Q: The target is a DUF2063 domain-containing protein from Vibrio, possibly just one domain of it: RQHVLTHPLQEGSVIHYGKDFHLTVMLFGQVMAQAPYSPEVALFEWNIDLARQARYEHQADTAVQPLTELPHVPESQHSHLVFHLRPGCKCFDAHYAVFDLFAAVRTQQFDQLNINQLQQGVIRIEPNGEAQCFALDDEAYQLLASLEQKQCLSDIPEPLLTHLNHIMTLDLIEGFTLQTA

The starting design is a 68-residue minibinder: MDRRLDRRLDRRITRVIRRVNRFNRLYARLEGMSPEEWAEEFEEADDEDRELILEFIDFAERRRRRRR

Backbone model:
Amino acid sequence: RQHVLTHPLQEGSVIHYGKDFHLTVMLFGQVMAQAPYSPEVALFEWNIDLARQARYEHQADTAVQPLTELPHVPESQHSHLVFHLRPGCKCFDAHYAVFDLFAAVRTQQFDQLNINQLQQGVIRIEPNGEAQCFALDDEAYQLLASLEQKQCLSDIPEPLLTHLNHIMTLDLIEGFTLQTA
Amino acid sequence: MDRRLDRRLDRRITRVIRRVNRFNRLYARLEGMSPEEWAEEFEEADDEDRELILEFIDFAERRRRRRR
């Protein structure tokens, strides 16, 4: 008999440690599986709020050139490109499958959810304020994290750069600047 | 700093950016089309563009999934 993710004996936000400590110990396997991920869900939700705040506070930077100008960049300057993420994009590296949980809540389909998986991904706040969340494989995530840190392309390992097309399809890039040598 | 290494790195990055530019151009053209039109574009494309069109279709179909 395997675990069961029991809904907390306590539908509230907190297990009743004083009164229910005995019961918590009896349900060790199920409660431990549920309780360990709850703080990370809170952190994930807080990061969504931070991304919303960043989008709301964003002021356009006229130095950032739109991607439609990328074909005009001379080849001698390609290694100096710095891609800028859209406001409201935020990388998140999780010890639990919070991206799958987010999707399961939105679809109300929990049958295939396995919370005990490492996940990496990105939060993208839409213009209307809604959050979209995408799980990413390791190399795509590392590329995106490098772009979030404003790394110049010459500083990014080439194997990661092969994921640029994927990142472009997620509509995460506002534009670019050229870093002087 | 080793200028031969720098030039080799620059050429690798330029190949990546050329592919990105080609993909973005295809993406802009294809995103307004139907899946049937994508198939027609694929049949008429050269080998390099066919690879990029398959990438577009894969990503576009993932974005069209209704249960998210």

Where do they meet?

A: Mostly along the binder's helix 1. Its I13, V16, I17 and V20 lie against a largely hydrophobic target surface that includes L81, F83, L153, L161, L164 and M168. Its R12 and R18 form salt bridges with the target's E158 and E75, while F23, Y27 and part of helix 3 meet the target around N165 and T169.

All structures and binding outcomes here are model predictions, untested by any assay. Each variant is built on, and compared with, the best design so far, the incumbent. Residues numbered 70 or higher are the target's, and the rest are the binder's.

Q: What does R19L do, in helix 1?

A: The model finds it less likely to bind. The arginine only grazes N165, whereas leucine rests against it, but the binder shifts, and Y27 loses T169 while F59 loses H166. Those losses may outweigh the closer fit. The start remains the incumbent.

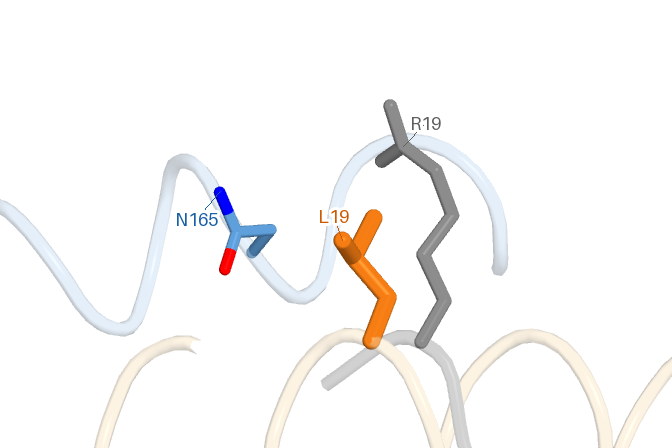
R19L beside the target's N165, with the old side chain in gray, the new one in orange and target residues in blue. Dashes in these pictures mark polar contacts in a single prediction; the discussion ignores those that don't recur across predictions.

Q: And F23Q, one turn along?

A: This variant is more likely to bind, by the model. Phenylalanine simply leans on N165 and T169, while glutamine hydrogen-bonds to both and to the backbone of N165. The binder resettles: R19 and Y27 gain hydrogen bonds to N165 and T169 respectively, though E55 loses its bond to N165. An amide seems to suit this polar patch better than a nonpolar ring. F23Q is carried forward.

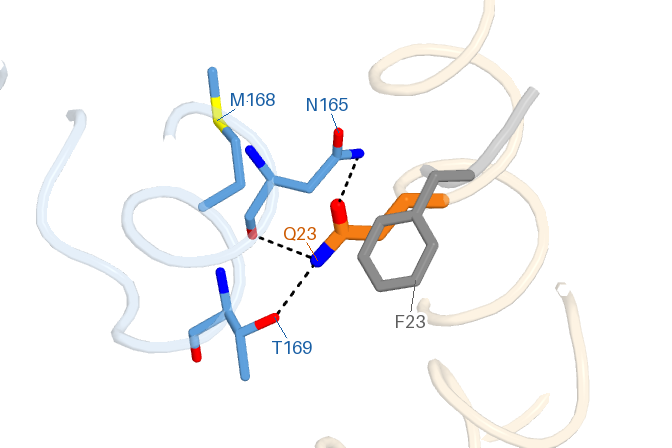
F23Q with the target's N165, M168 and T169.

Q: What about N21F, also in helix 1?

A: Binding is predicted to be far less likely. Asparagine and phenylalanine both lie against L70 and P71, so the contacts don't explain the drop. The ring may be too bulky for this spot.

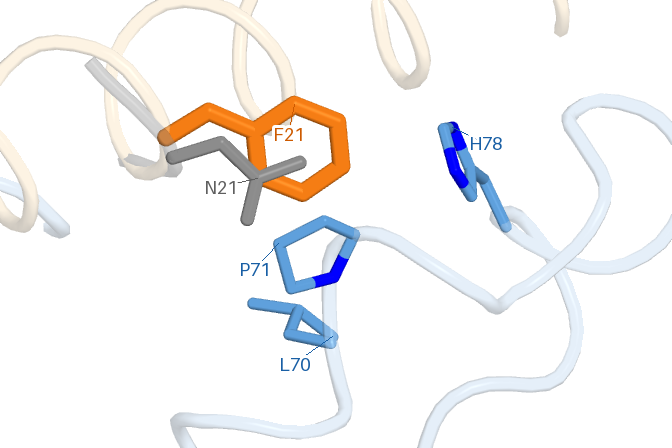
N21F with the target's L70, P71 and H78.

Q: How does R63T fare, in helix 3?

A: It makes the design more likely to bind, the model says. In the incumbent, R63 sits near the target's R124, putting two positive charges together. Threonine is small and neutral and only brushes E126, Q132 and F134, so the benefit probably comes from relieving repulsion. The incumbent now carries F23Q+R63T.

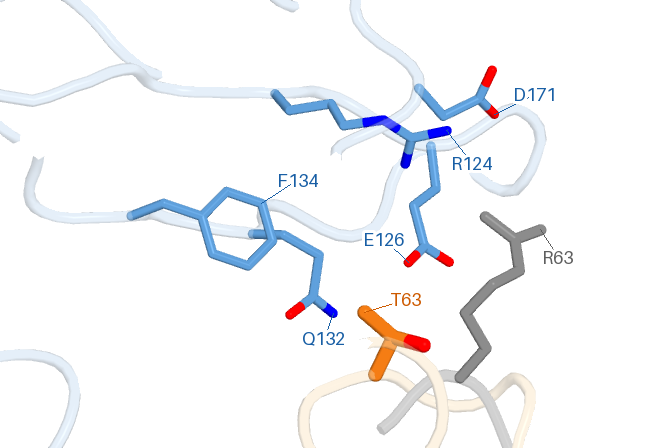
R63T among the target's R124, E126, Q132, F134 and D171.

Q: What happens with Y27A, in helix 1?

A: The model rates it far less likely to bind. Tyrosine both presses against T169 and hydrogen-bonds to it, while alanine makes no lasting contact. Q23 and E55 also lose their bonds to T169, suggesting that the tyrosine steadies a whole polar network.

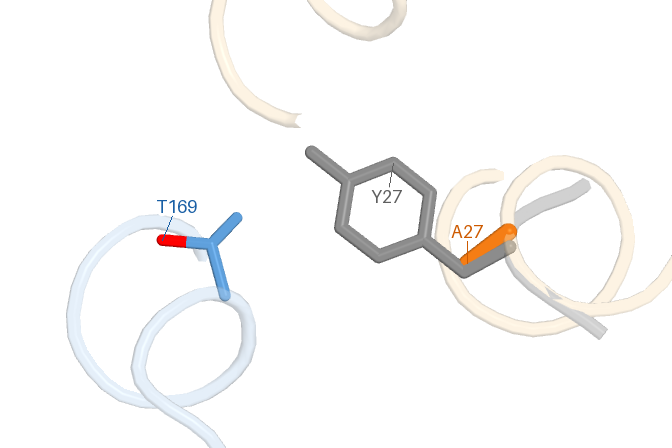
Y27A beside the target's T169.

Q: And Q23N+T63Y together?

A: That pair is less likely to bind, by the model. Asparagine keeps the amide but is one carbon shorter, and it merely skims N165, without glutamine's hydrogen bonds. The R19 bond to N165 and the E55 bond to T169 go too. Y63 does settle against F134. Lost reach at 23 is a plausible cause, but the mutations aren't separated.

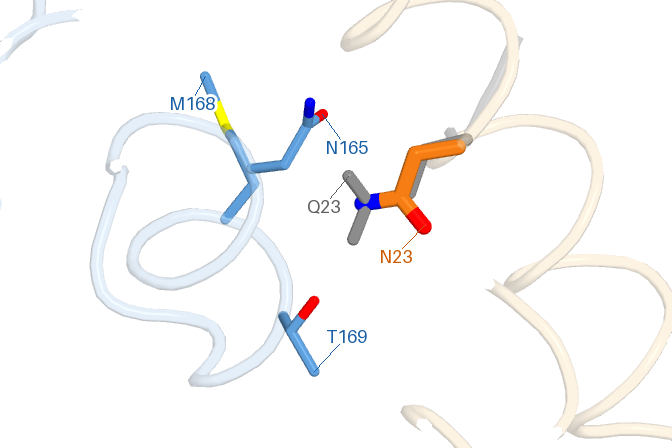
Q23N with the target's N165, M168 and T169.

Q: What of V16L+I17W, in the middle of helix 1?

A: The prediction is that it is far less likely to bind. In the incumbent, V16 touches L164, and I17 nestles among L70, H78, L81, F83 and L153. The model cannot place the variant reliably, so its contacts are unknown. Tryptophan may overfill the pocket, though the larger leucine could contribute.

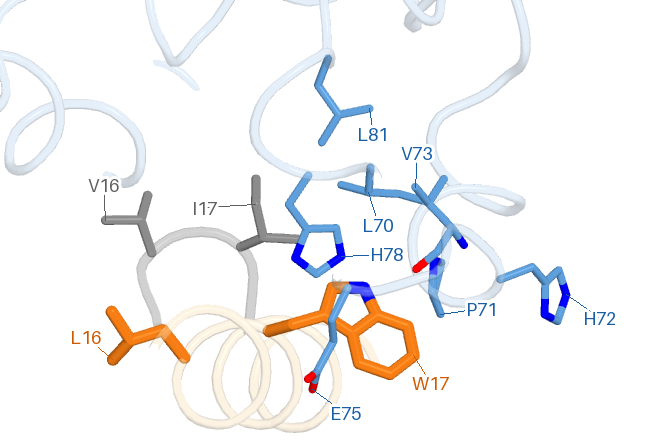
V16L+I17W laid onto the earlier design's pose, with target residues including L70, H78 and L81.

Q: How about Q23H?

A: With histidine, the modelled design is less likely to bind. The ring keeps a hydrogen bond to T169 and lies against N165 and M168, but glutamine's bonds to N165 disappear, as does the one from R19. Polarity alone seems insufficient, and the reach and geometry of the amide probably matter.

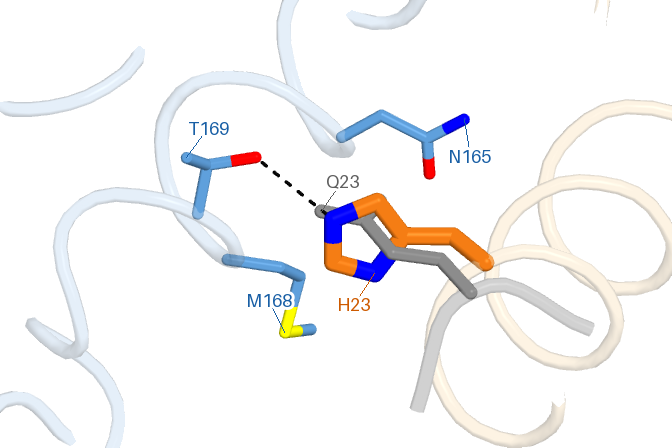
Q23H with the target's N165, M168 and T169.

Q: What does R18V do, in helix 1?

A: By the model, it is about as likely to bind as the incumbent, which stays. Arginine's salt bridge with E75 is gone, and valine finds no steady partner. The bridge evidently adds little, perhaps because water competes for both charges.

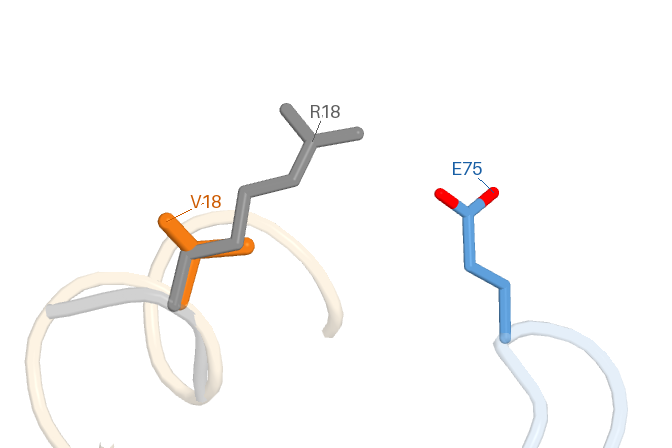
R18V near the target's E75.

Q: And D10S+E55Q, in helices 1 and 3?

A: The predicted chance of binding hardly changes, and neither mutation is kept. Serine gives up aspartate's hydrogen bond to S79, while glutamine preserves glutamate's bond to T169. Neither negative charge looks essential, although opposing effects could be cancelling.

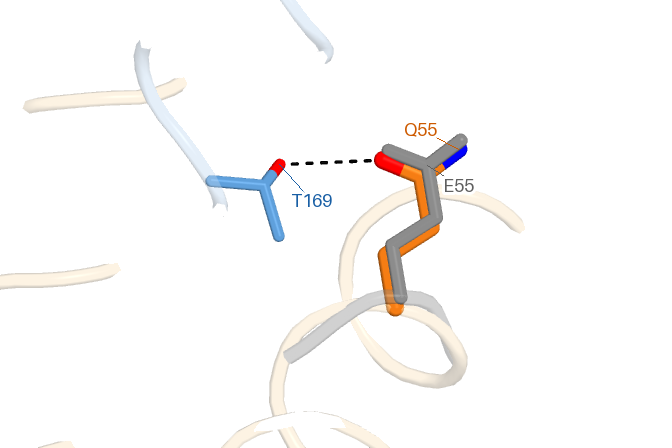
E55Q beside the target's T169.

Q: What comes of Y27L?

A: Leucine leaves the design far less likely to bind in the model. It loses tyrosine's hydrogen bond and close fit with T169, the binder shifts, and Q23 and E55 again let go of that threonine. Hydrophobic bulk apparently cannot stand in for a long ring tipped with a hydroxyl.

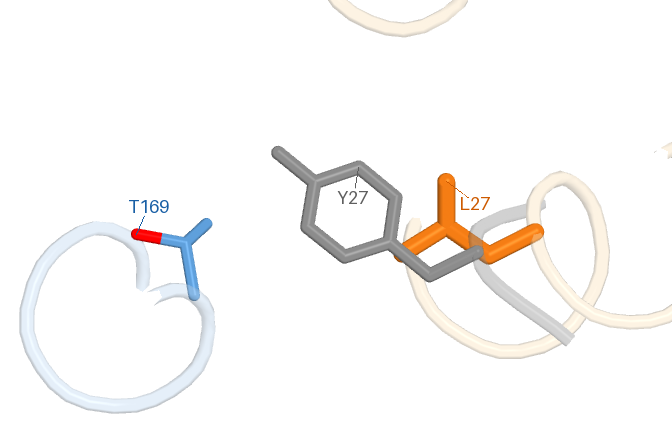
Y27L beside the target's T169.

Q: What about A45G, in a binder loop?

A: Binding is about equally likely, according to the model. Neither alanine nor glycine has a steady contact with the target, and a new touch between F59 and D171 makes no evident difference. The incumbent stands.

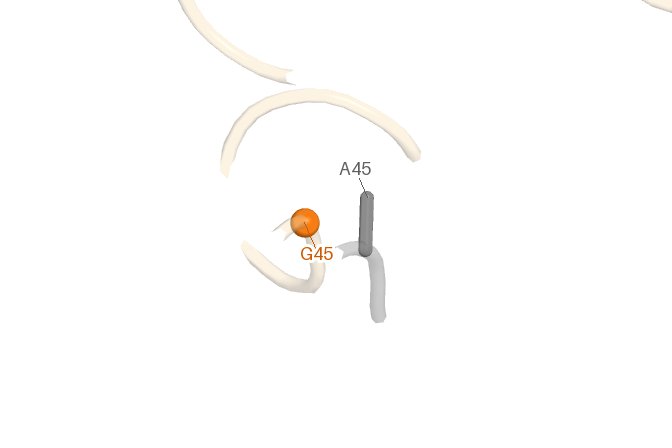
A45G, with no target residue near enough to draw.

Q: And R18Y+Q23M, both in helix 1?

A: The model judges this variant less likely to bind. Tyrosine trades the E75 salt bridge for a glancing contact. Methionine lies along N165 and M168 but makes none of glutamine's hydrogen bonds. Since R18V loses the bridge at little cost, position 23 is the likelier cause, though Y18 may contribute.

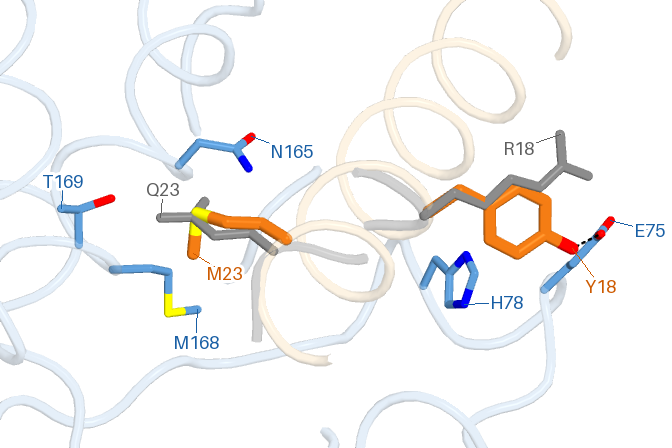
R18Y+Q23M with the target's E75, H78, N165, M168 and T169.

Q: How does T14N+F59Y come out, in helices 1 and 3?

A: It is more likely to bind, by the model. N14 keeps threonine's contact with E75 and its hydrogen bond to H78. Y59 keeps phenylalanine's contacts with F134 and L170, adds T169, and hydrogen-bonds to R124 through its hydroxyl. T63 also settles against F134. The new bond is an appealing explanation, but neither mutation appears alone. Both join the incumbent.

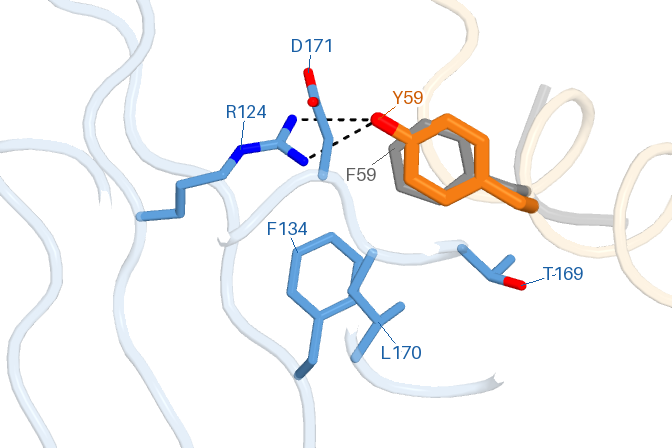
F59Y among the target's R124, F134, T169, L170 and D171.

Q: What about E55L+I57V, both in helix 3?

A: Predicted binding becomes less likely. In this incumbent E55 only grazes T169, as does leucine, and neither residue at 57 holds a target contact. T63 slips off Q132, but otherwise the contacts explain little.

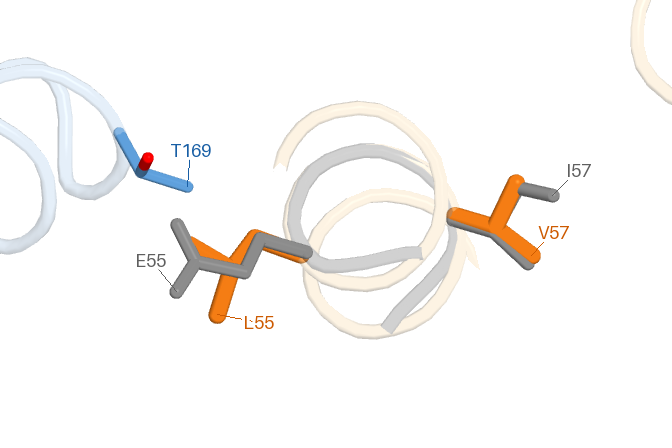
E55L+I57V with the target's T169.

Q: And M33R+E55L, where 33 is in a loop?

A: This one is far less likely to bind, the model predicts. Neither residue at 33 engages the target. L55 now presses on T169, while Q23 and Y27 lose their hydrogen bonds to it. Leucine may crowd that network, but it doesn't do so alongside I57V, so M33R may be involved, perhaps by disturbing the binder's fold.

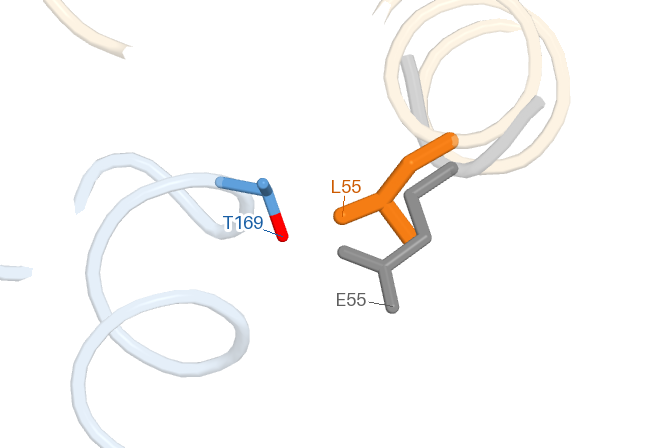
E55L beside the target's T169.

Q: What does R62M do, in helix 3?

A: The model sees it as roughly as likely to bind, so the incumbent stays. Arginine just brushes L170, whereas methionine rests on F134. T63 loses Q132, so gain and loss may balance.

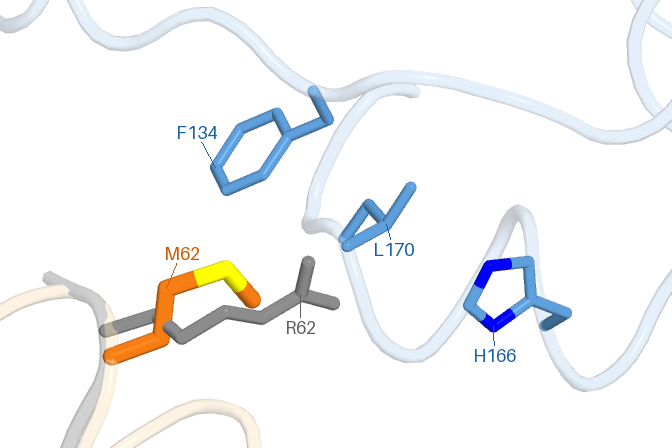
R62M with the target's F134, H166 and L170.

Q: And Y27I+F42Y, in helices 1 and 2?

A: The variant is less likely to bind, by the model. Isoleucine scarcely reaches T169 and cannot replace tyrosine's hydrogen bond, although E55 gains contact with T169 and a bond to H166. Position 42 stays clear of the target either way. The loss fits the other substitutions at 27, but F42Y's share is unknown.

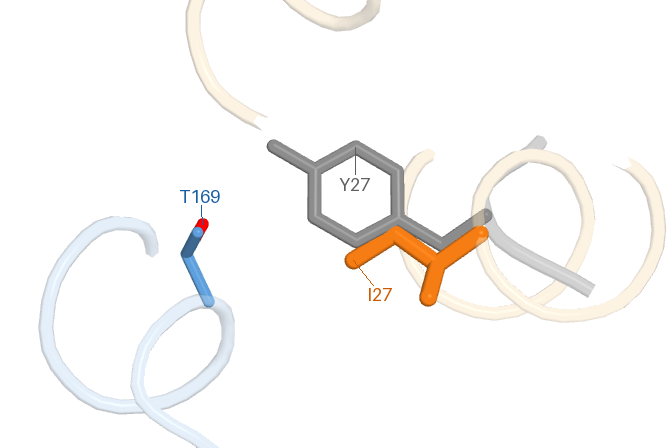
Y27I beside the target's T169.

Q: Which design is best overall?

A: The one carrying T14N+F23Q+F59Y+R63T. It has a confidently modelled interface and is predicted to be far more likely to bind than the start. Its sequence is: MDRRLDRRLDRRINRVIRRVNRQNRLYARLEGMSPEEWAEEFEEADDEDRELILEFIDYAERTRRRRR

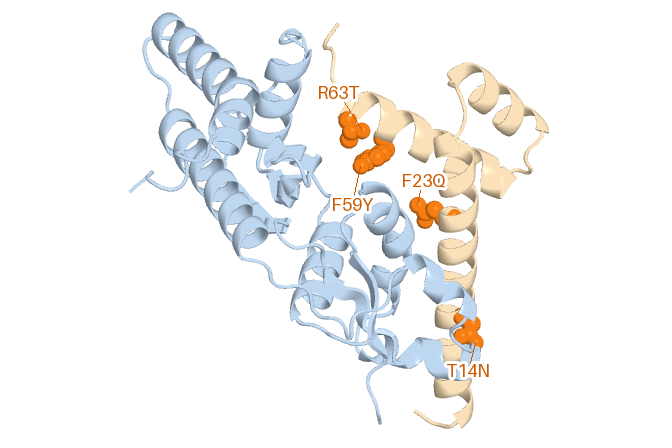
The final complex, with the target in pale blue, the binder in pale orange and side chains that differ from the start as orange spheres.

Q: So what does this target want from a binder?

A: The predictions favor a helix that lays aliphatic side chains, I13, V16, I17 and V20, on the hydrophobic surface, with polar partners for the target's N165 and T169. That means glutamine at 23, which has the reach to bond to both, and tyrosine at 27, which supplies a ring and a hydroxyl. On helix 3, they favor small, neutral threonine at 63 and, with the caveat that it arrives alongside N14, tyrosine at 59 to lie against F134 and bond to R124. Positions 18, 45 and 62 tolerate the changes tried.

The predictions argue against a positive charge at 63 near R124, an aromatic ring at 21, enlarging 16 and 17 together, leucine at 19 and possibly at 55, and replacements at 23 or 27 that give up hydrogen bonds to N165 or T169.